User: The target is the acyl-CoA thioester hydrolase YbgC.

Target sequence: MNDESPGFVWPIRVYYEDTDAGGVVYYANYLKFMERARSEWLRSLGFEQDLLLQQDGIIFAVRQVELGYHAPARFNDNLEVIARLSQKGRASLTFFQEVVRPSDSQLLCRGTIKIACVNMETMRPTPIPKKLLMEIPDVD

Starting nanobody, numbered sequentially along the chain: QLQLVESGGGLVQAGGSLRLSCTASGSTYLMGWFRQGPGKEREFVAVIDGLTGATYYVDSVKGRFTISRDNAKNTLYLQMNSLKSEDTAVYYCAAIDESPDMTYYWGKGTRVTVSS

Model: All structures and outcomes here are computed predictions, untested by experiment.

User: With Tyr29Asp, would the binder hold the target more firmly?

Model: No, it is predicted to hold less firmly. Tyr29, in the binder's CDR1 loop, rests against target Arg63, whereas the variant has no reliable pose. Aspartate could complement arginine's charge, but the ring's broad surface seems more useful. The start remains the baseline.

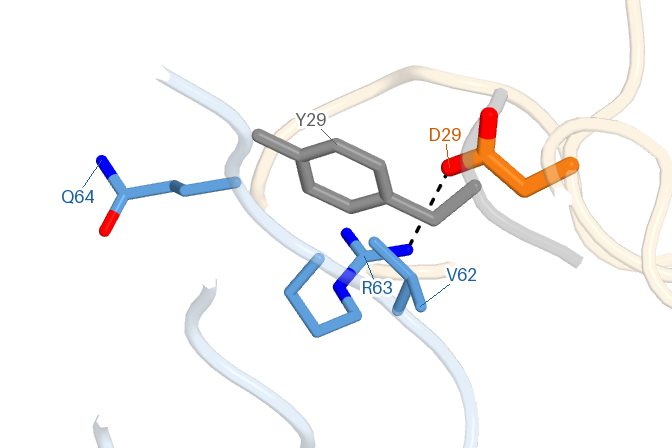
Tyr29Asp, with the old side chain gray, the new one orange and target Val62, Arg63 and Gln64 blue. These views use one predicted model apiece and draw its polar contacts as dashes; the description keeps to bonds found in a majority of the models.

User: Does Asp49Arg make a better or a worse binder?

Model: A worse one, by prediction. Asp49, in the binder's CDR2, hydrogen-bonds to the backbone of target Val62. With arginine, no convincing complex emerges; its length and opposite charge probably disrupt that bond.

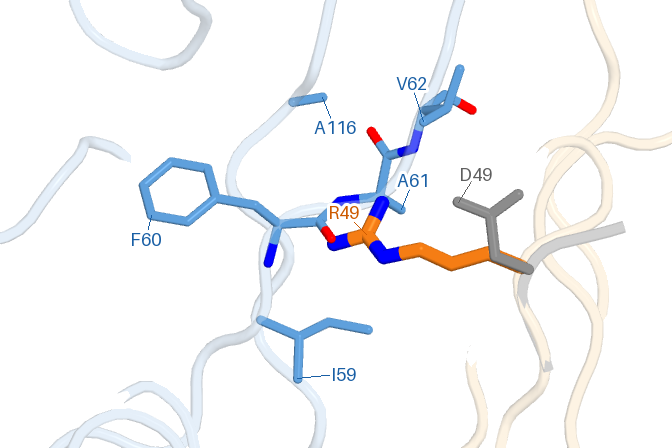
Asp49Arg overlaid on the earlier pose, with target Ile59 to Val62 and Ala116.

User: My colleague thinks Tyr29Glu binds more poorly than the baseline. Is that so?

Model: Yes, the predictions agree. The ring that meets target Arg63 is gone, and the binder's placement becomes uncertain. Even a longer acid apparently cannot replace aromatic packing.

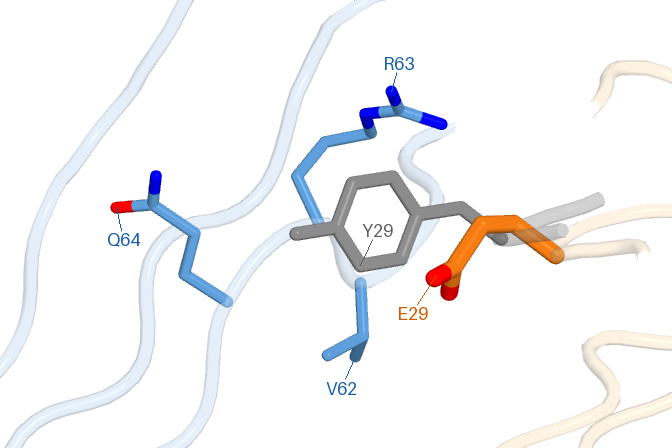
Tyr29Glu beside target Val62, Arg63 and Gln64.

User: Would Leu51Asp together with Pro100Thr give a firmer hold?

Model: No, the modelled hold is weaker. In the baseline, binder Leu51 touches target Val62, and the backbone of Pro100, in CDR3, hydrogen-bonds to target Arg63. The variant cannot be placed reliably. Putting a charge against valine may be costly, but this trial isolates neither substitution.

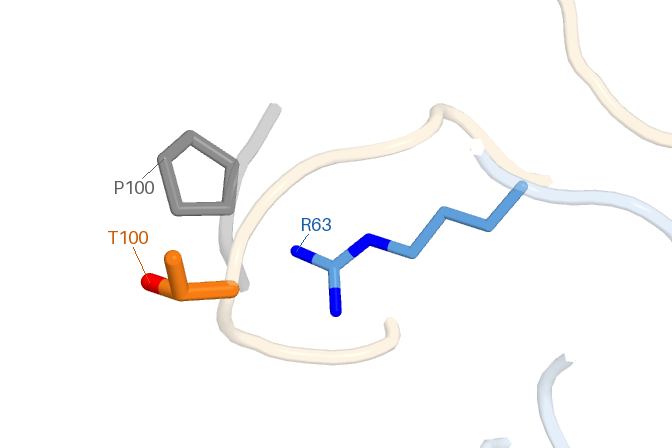
Pro100Thr overlaid on the earlier pose, with target Arg63.

User: Is the binder better or worse with Asp49Leu and Thr52Trp?

Model: It is predicted to be worse. Binder Asp49 bonds to target Val62, and Thr52 lies against target Glu35 and Val62; replacing both leaves no dependable pose. Leucine's side chain cannot hydrogen-bond and tryptophan may crowd the site, so either could be responsible.

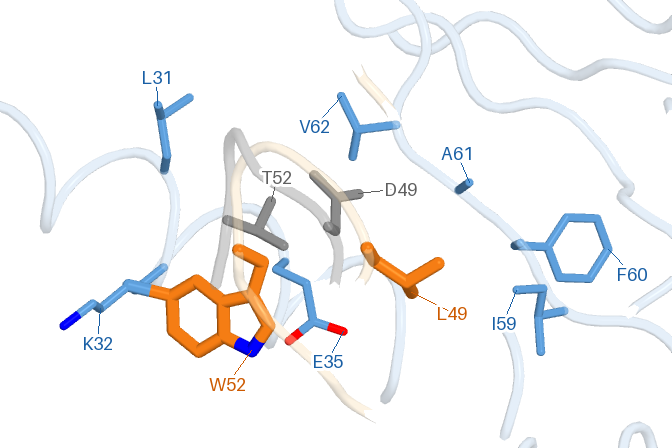
Asp49Leu and Thr52Trp with target Leu31, Lys32, Glu35 and Ile59 to Val62.

User: Is my colleague right to expect poorer binding from Gly32Glu?

Model: Yes, computed binding is poorer. Binder Gly32, just after CDR1, has no consistent target contact, yet glutamate leaves the pose unresolved. There may be little room for a charged side chain here.

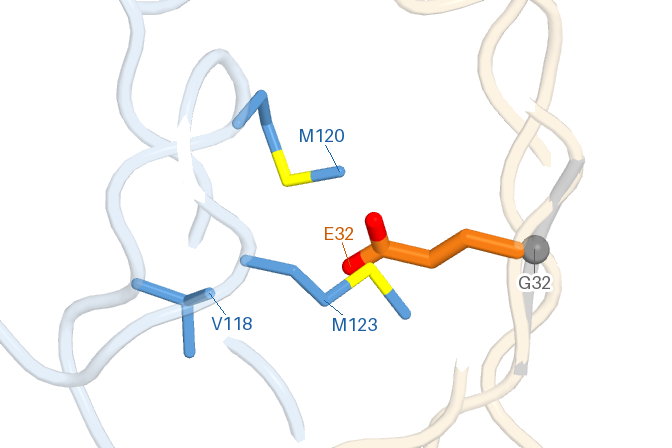
Gly32Glu overlaid on the earlier pose, with target Val118, Met120 and Met123.

User: Would Asp49Tyr tighten the binder's grip?

Model: No, the predicted grip is looser. A bulky ring replaces the small carboxylate that bonds to target Val62, and no trustworthy pose results. Tyrosine can hydrogen-bond, but probably not with the geometry this backbone requires.

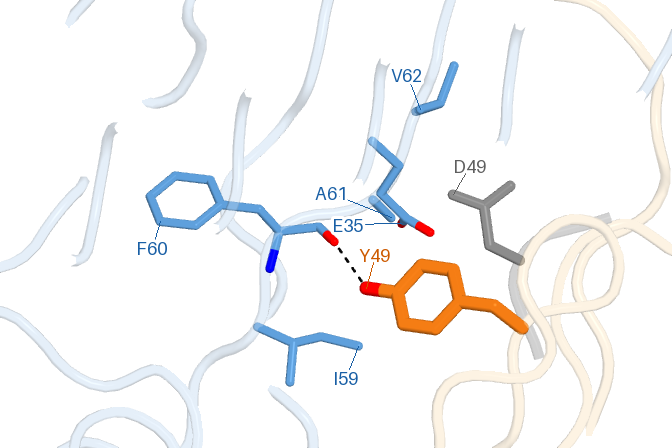
Asp49Tyr with target Glu35 and Ile59 to Val62.

User: Does Gly32Lys improve or worsen the binder?

Model: It worsens predicted binding. The binder's glycine has no steady contact to lose, and the lysine variant has no clear placement. Since both charges fare poorly, bulk or the cost of burying a charge is a plausible cause.

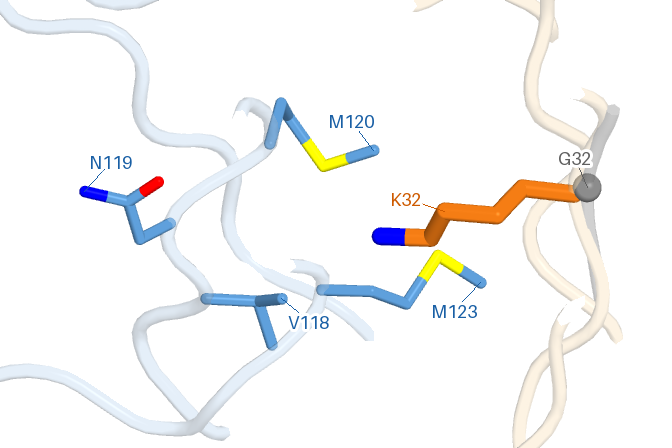
Gly32Lys overlaid on the earlier pose, with target Val118, Asn119, Met120 and Met123.

User: My colleague suspects that Ala94Ile weakens binding. Does it?

Model: No, predicted binding is comparable. At the base of the binder's CDR3, alanine and isoleucine both meet target Met123, so the larger side chain fits without finding a new partner. The start is still the baseline.

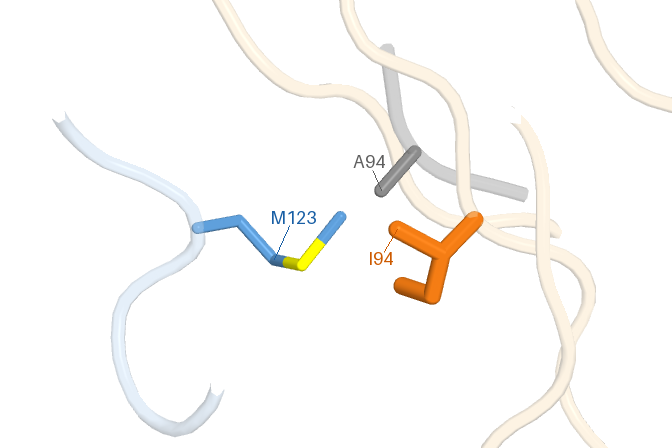
Ala94Ile beside target Met123.

User: Would the binder hold on more firmly with Tyr29Phe?

Model: Yes, more firmly in the predictions. Phenylalanine keeps the contact with target Arg63 and adds Ala61 and Val62. Losing the hydroxyl may let the ring settle closer to this largely nonpolar stretch of strand. This variant becomes the baseline.

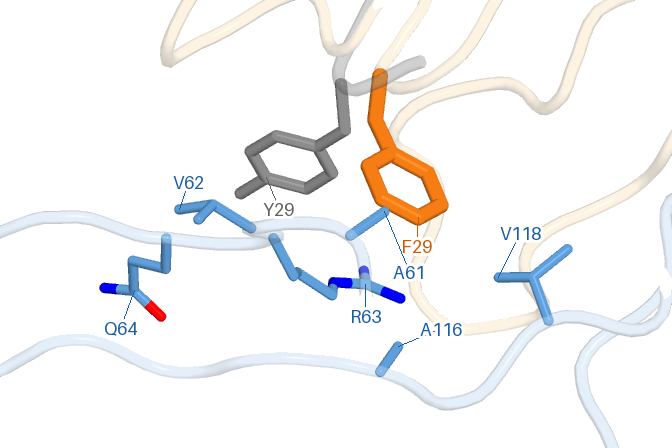
Tyr29Phe with target Ala61 to Gln64, Ala116 and Val118.

User: Does Leu51Phe turn that into a better or a worse binder?

Model: A far better one, as modelled. Leucine reaches only target Val62, while phenylalanine spans Val62, Arg63, Gln64 and Val65. The broad, flat ring likely buries more of the strand's surface. Leu51Phe joins the baseline.

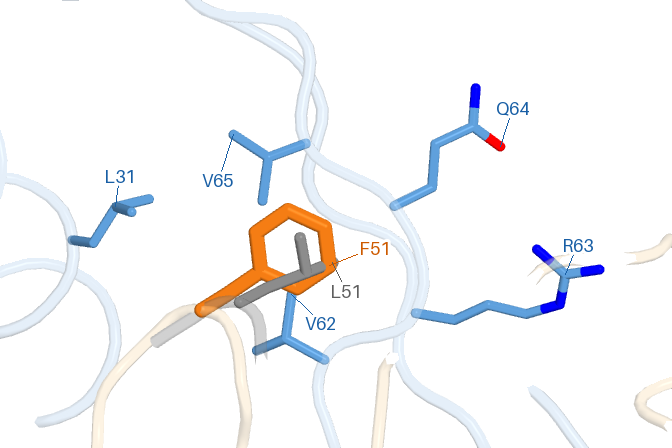
Leu51Phe with target Leu31 and Val62 to Val65.

User: Is it true, as my colleague thinks, that Tyr104Ala binds more poorly?

Model: No, it is predicted to bind more strongly. Tyr104, in the binder's CDR3, leans on target Arg124 and hydrogen-bonds to it; alanine meets target Met123 instead. Elsewhere, binder Asp59 gains a hydrogen bond to target Gln54, while binder Phe51 loses contact with target Gln64. Removing the ring may let the binder seat itself more favorably. The substitution is kept.

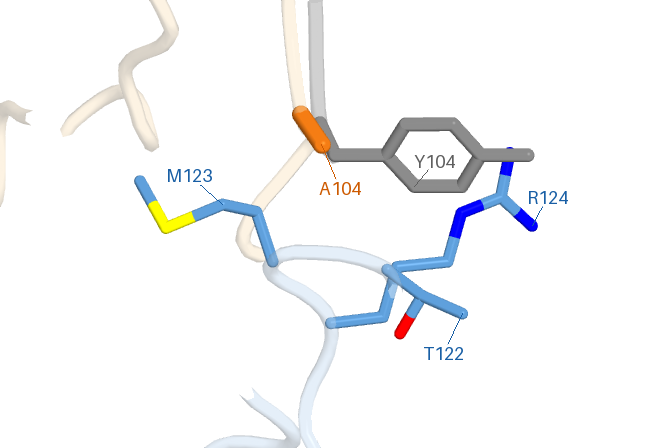
Tyr104Ala with target Thr122, Met123 and Arg124.

User: Would Asp49Leu alone give this baseline a firmer hold?

Model: No, the expected hold is far weaker. Aspartate both touches target Val62 and bonds to its backbone, whereas leucine only grazes target Ile59, Phe60 and Ala61. Binder Phe51 also loses target Arg63. Binder Thr52 and Tyr56 gain contacts with target Lys32 and Leu53 respectively, apparently too little to offset the missing bond.

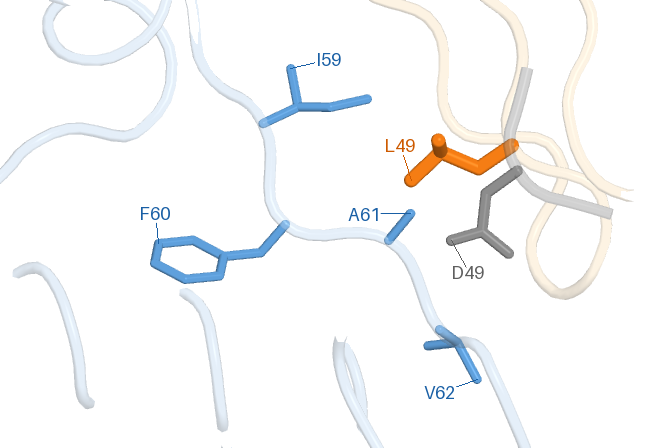
Asp49Leu with target Ile59 to Val62.

User: Do Gly50Val and Glu98Ser together make the binder better or worse?

Model: Better, by prediction, and both are carried forward. Binder position 50, in CDR2, has no lasting target contact before or after, and position 98, in CDR3, only brushes target Arg63 either way. Binder Phe51 regains target Gln64, while binder Met102 loses target Ala116. These contacts do not clearly explain the gain, and neither substitution can be credited alone.

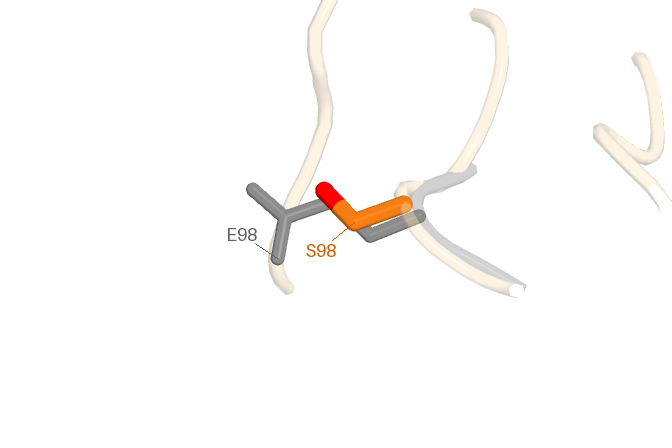
Glu98Ser, with no target residue close enough to draw.

User: My colleague expects Pro100Asp to bind more poorly than the baseline. Do you agree?

Model: No, computed binding is about the same. In this baseline, binder Pro100 only skims target Arg63, as does aspartate, so the added charge seems to bring no useful pairing. Proline stays.

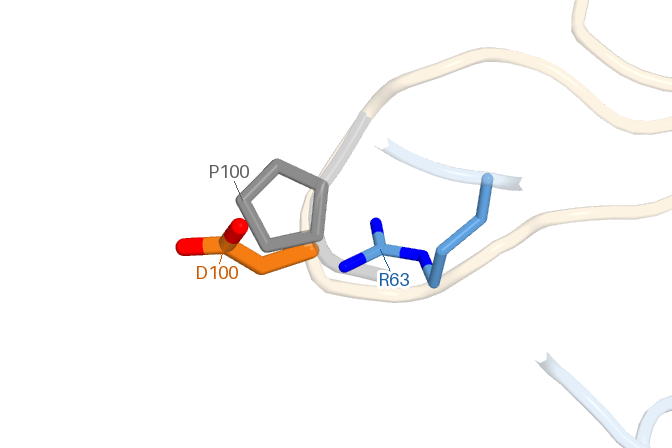
Pro100Asp beside target Arg63.

User: With Val47Gln, would the target be held more firmly?

Model: No, far less firmly in the predictions. Val47, in the binder's framework, sits against target Met120. Glutamine makes only glancing contact with target Ile59, Met120 and Met123, and binder Phe44 loses target Leu53. A polar amide probably suits this greasy patch poorly.

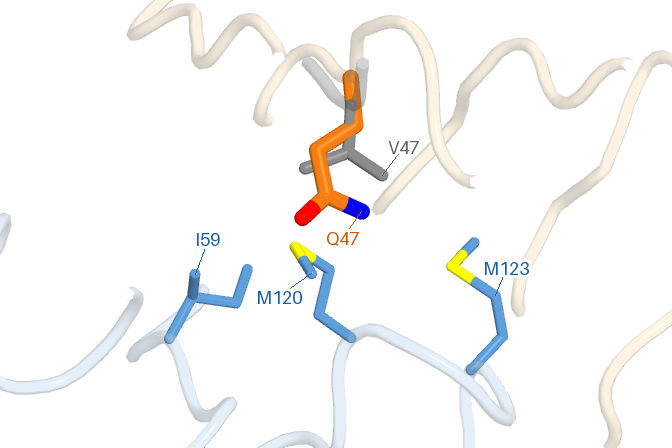
Val47Gln with target Ile59, Met120 and Met123.

User: Does Val47Tyr give a better or a worse binder?

Model: A far worse one, as computed. Tyrosine keeps valine's contact with target Met120, but binder Phe51 loses target Leu31. The large ring may shift the binder, though the contacts alone hardly explain so large a drop. Valine stays.

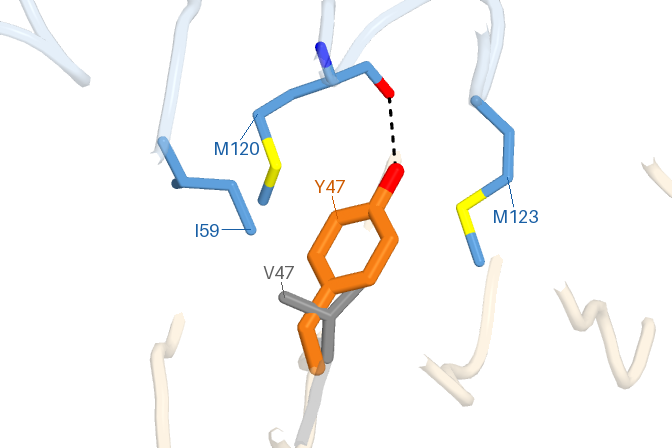
Val47Tyr with target Ile59, Met120 and Met123.

User: Which design ranks highest, and what does this target want from a binder?

Model: The best design combines Tyr29Phe, Gly50Val, Leu51Phe, Glu98Ser and Tyr104Ala. It is predicted to bind far better than the start, with a confidently modelled interface.

Its sequence: QLQLVESGGGLVQAGGSLRLSCTASGSTFLMGWFRQGPGKEREFVAVIDVFTGATYYVDSVKGRFTISRDNAKNTLYLQMNSLKSEDTAVYYCAAIDSSPDMTAYWGKGTRVTVSS

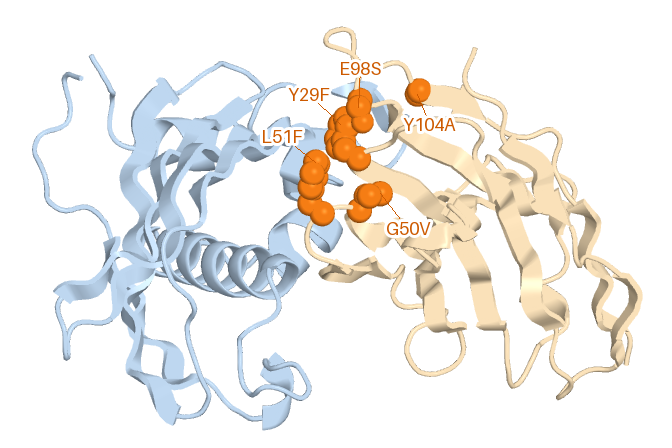
The whole final complex, with the target pale blue, the binder pale orange and side chains that differ from the start as orange spheres.

The predictions favor nonpolar aromatic rings along the target strand from Ala61 to Val65. Binder Phe29 covers target Ala61, Arg63 and Ala116, and binder Phe51 covers target Val62 to Val65 and Leu31. Binder Asp49 bonds to the same strand's backbone and outranks arginine, tyrosine and leucine. Target Arg63 is met by packing and by a hydrogen bond from the backbone of binder Ser99; acids introduced at binder positions 29 and 100 bring no benefit.

Around target Met120 and Met123, the predictions favor a hydrophobic face, formed by binder Leu30, Phe34, Phe44, Val47, Ala94, Ile96, Ala104 and Trp106. Compact side chains are preferred at 47 and 104, while 94 tolerates isoleucine. Binder Val50 and Ser98 are supported only as a pair. The changes to avoid, on these predictions, are acids at binder position 29, charged side chains at 32, glutamine or tyrosine at 47, and loss of the aspartate at 49.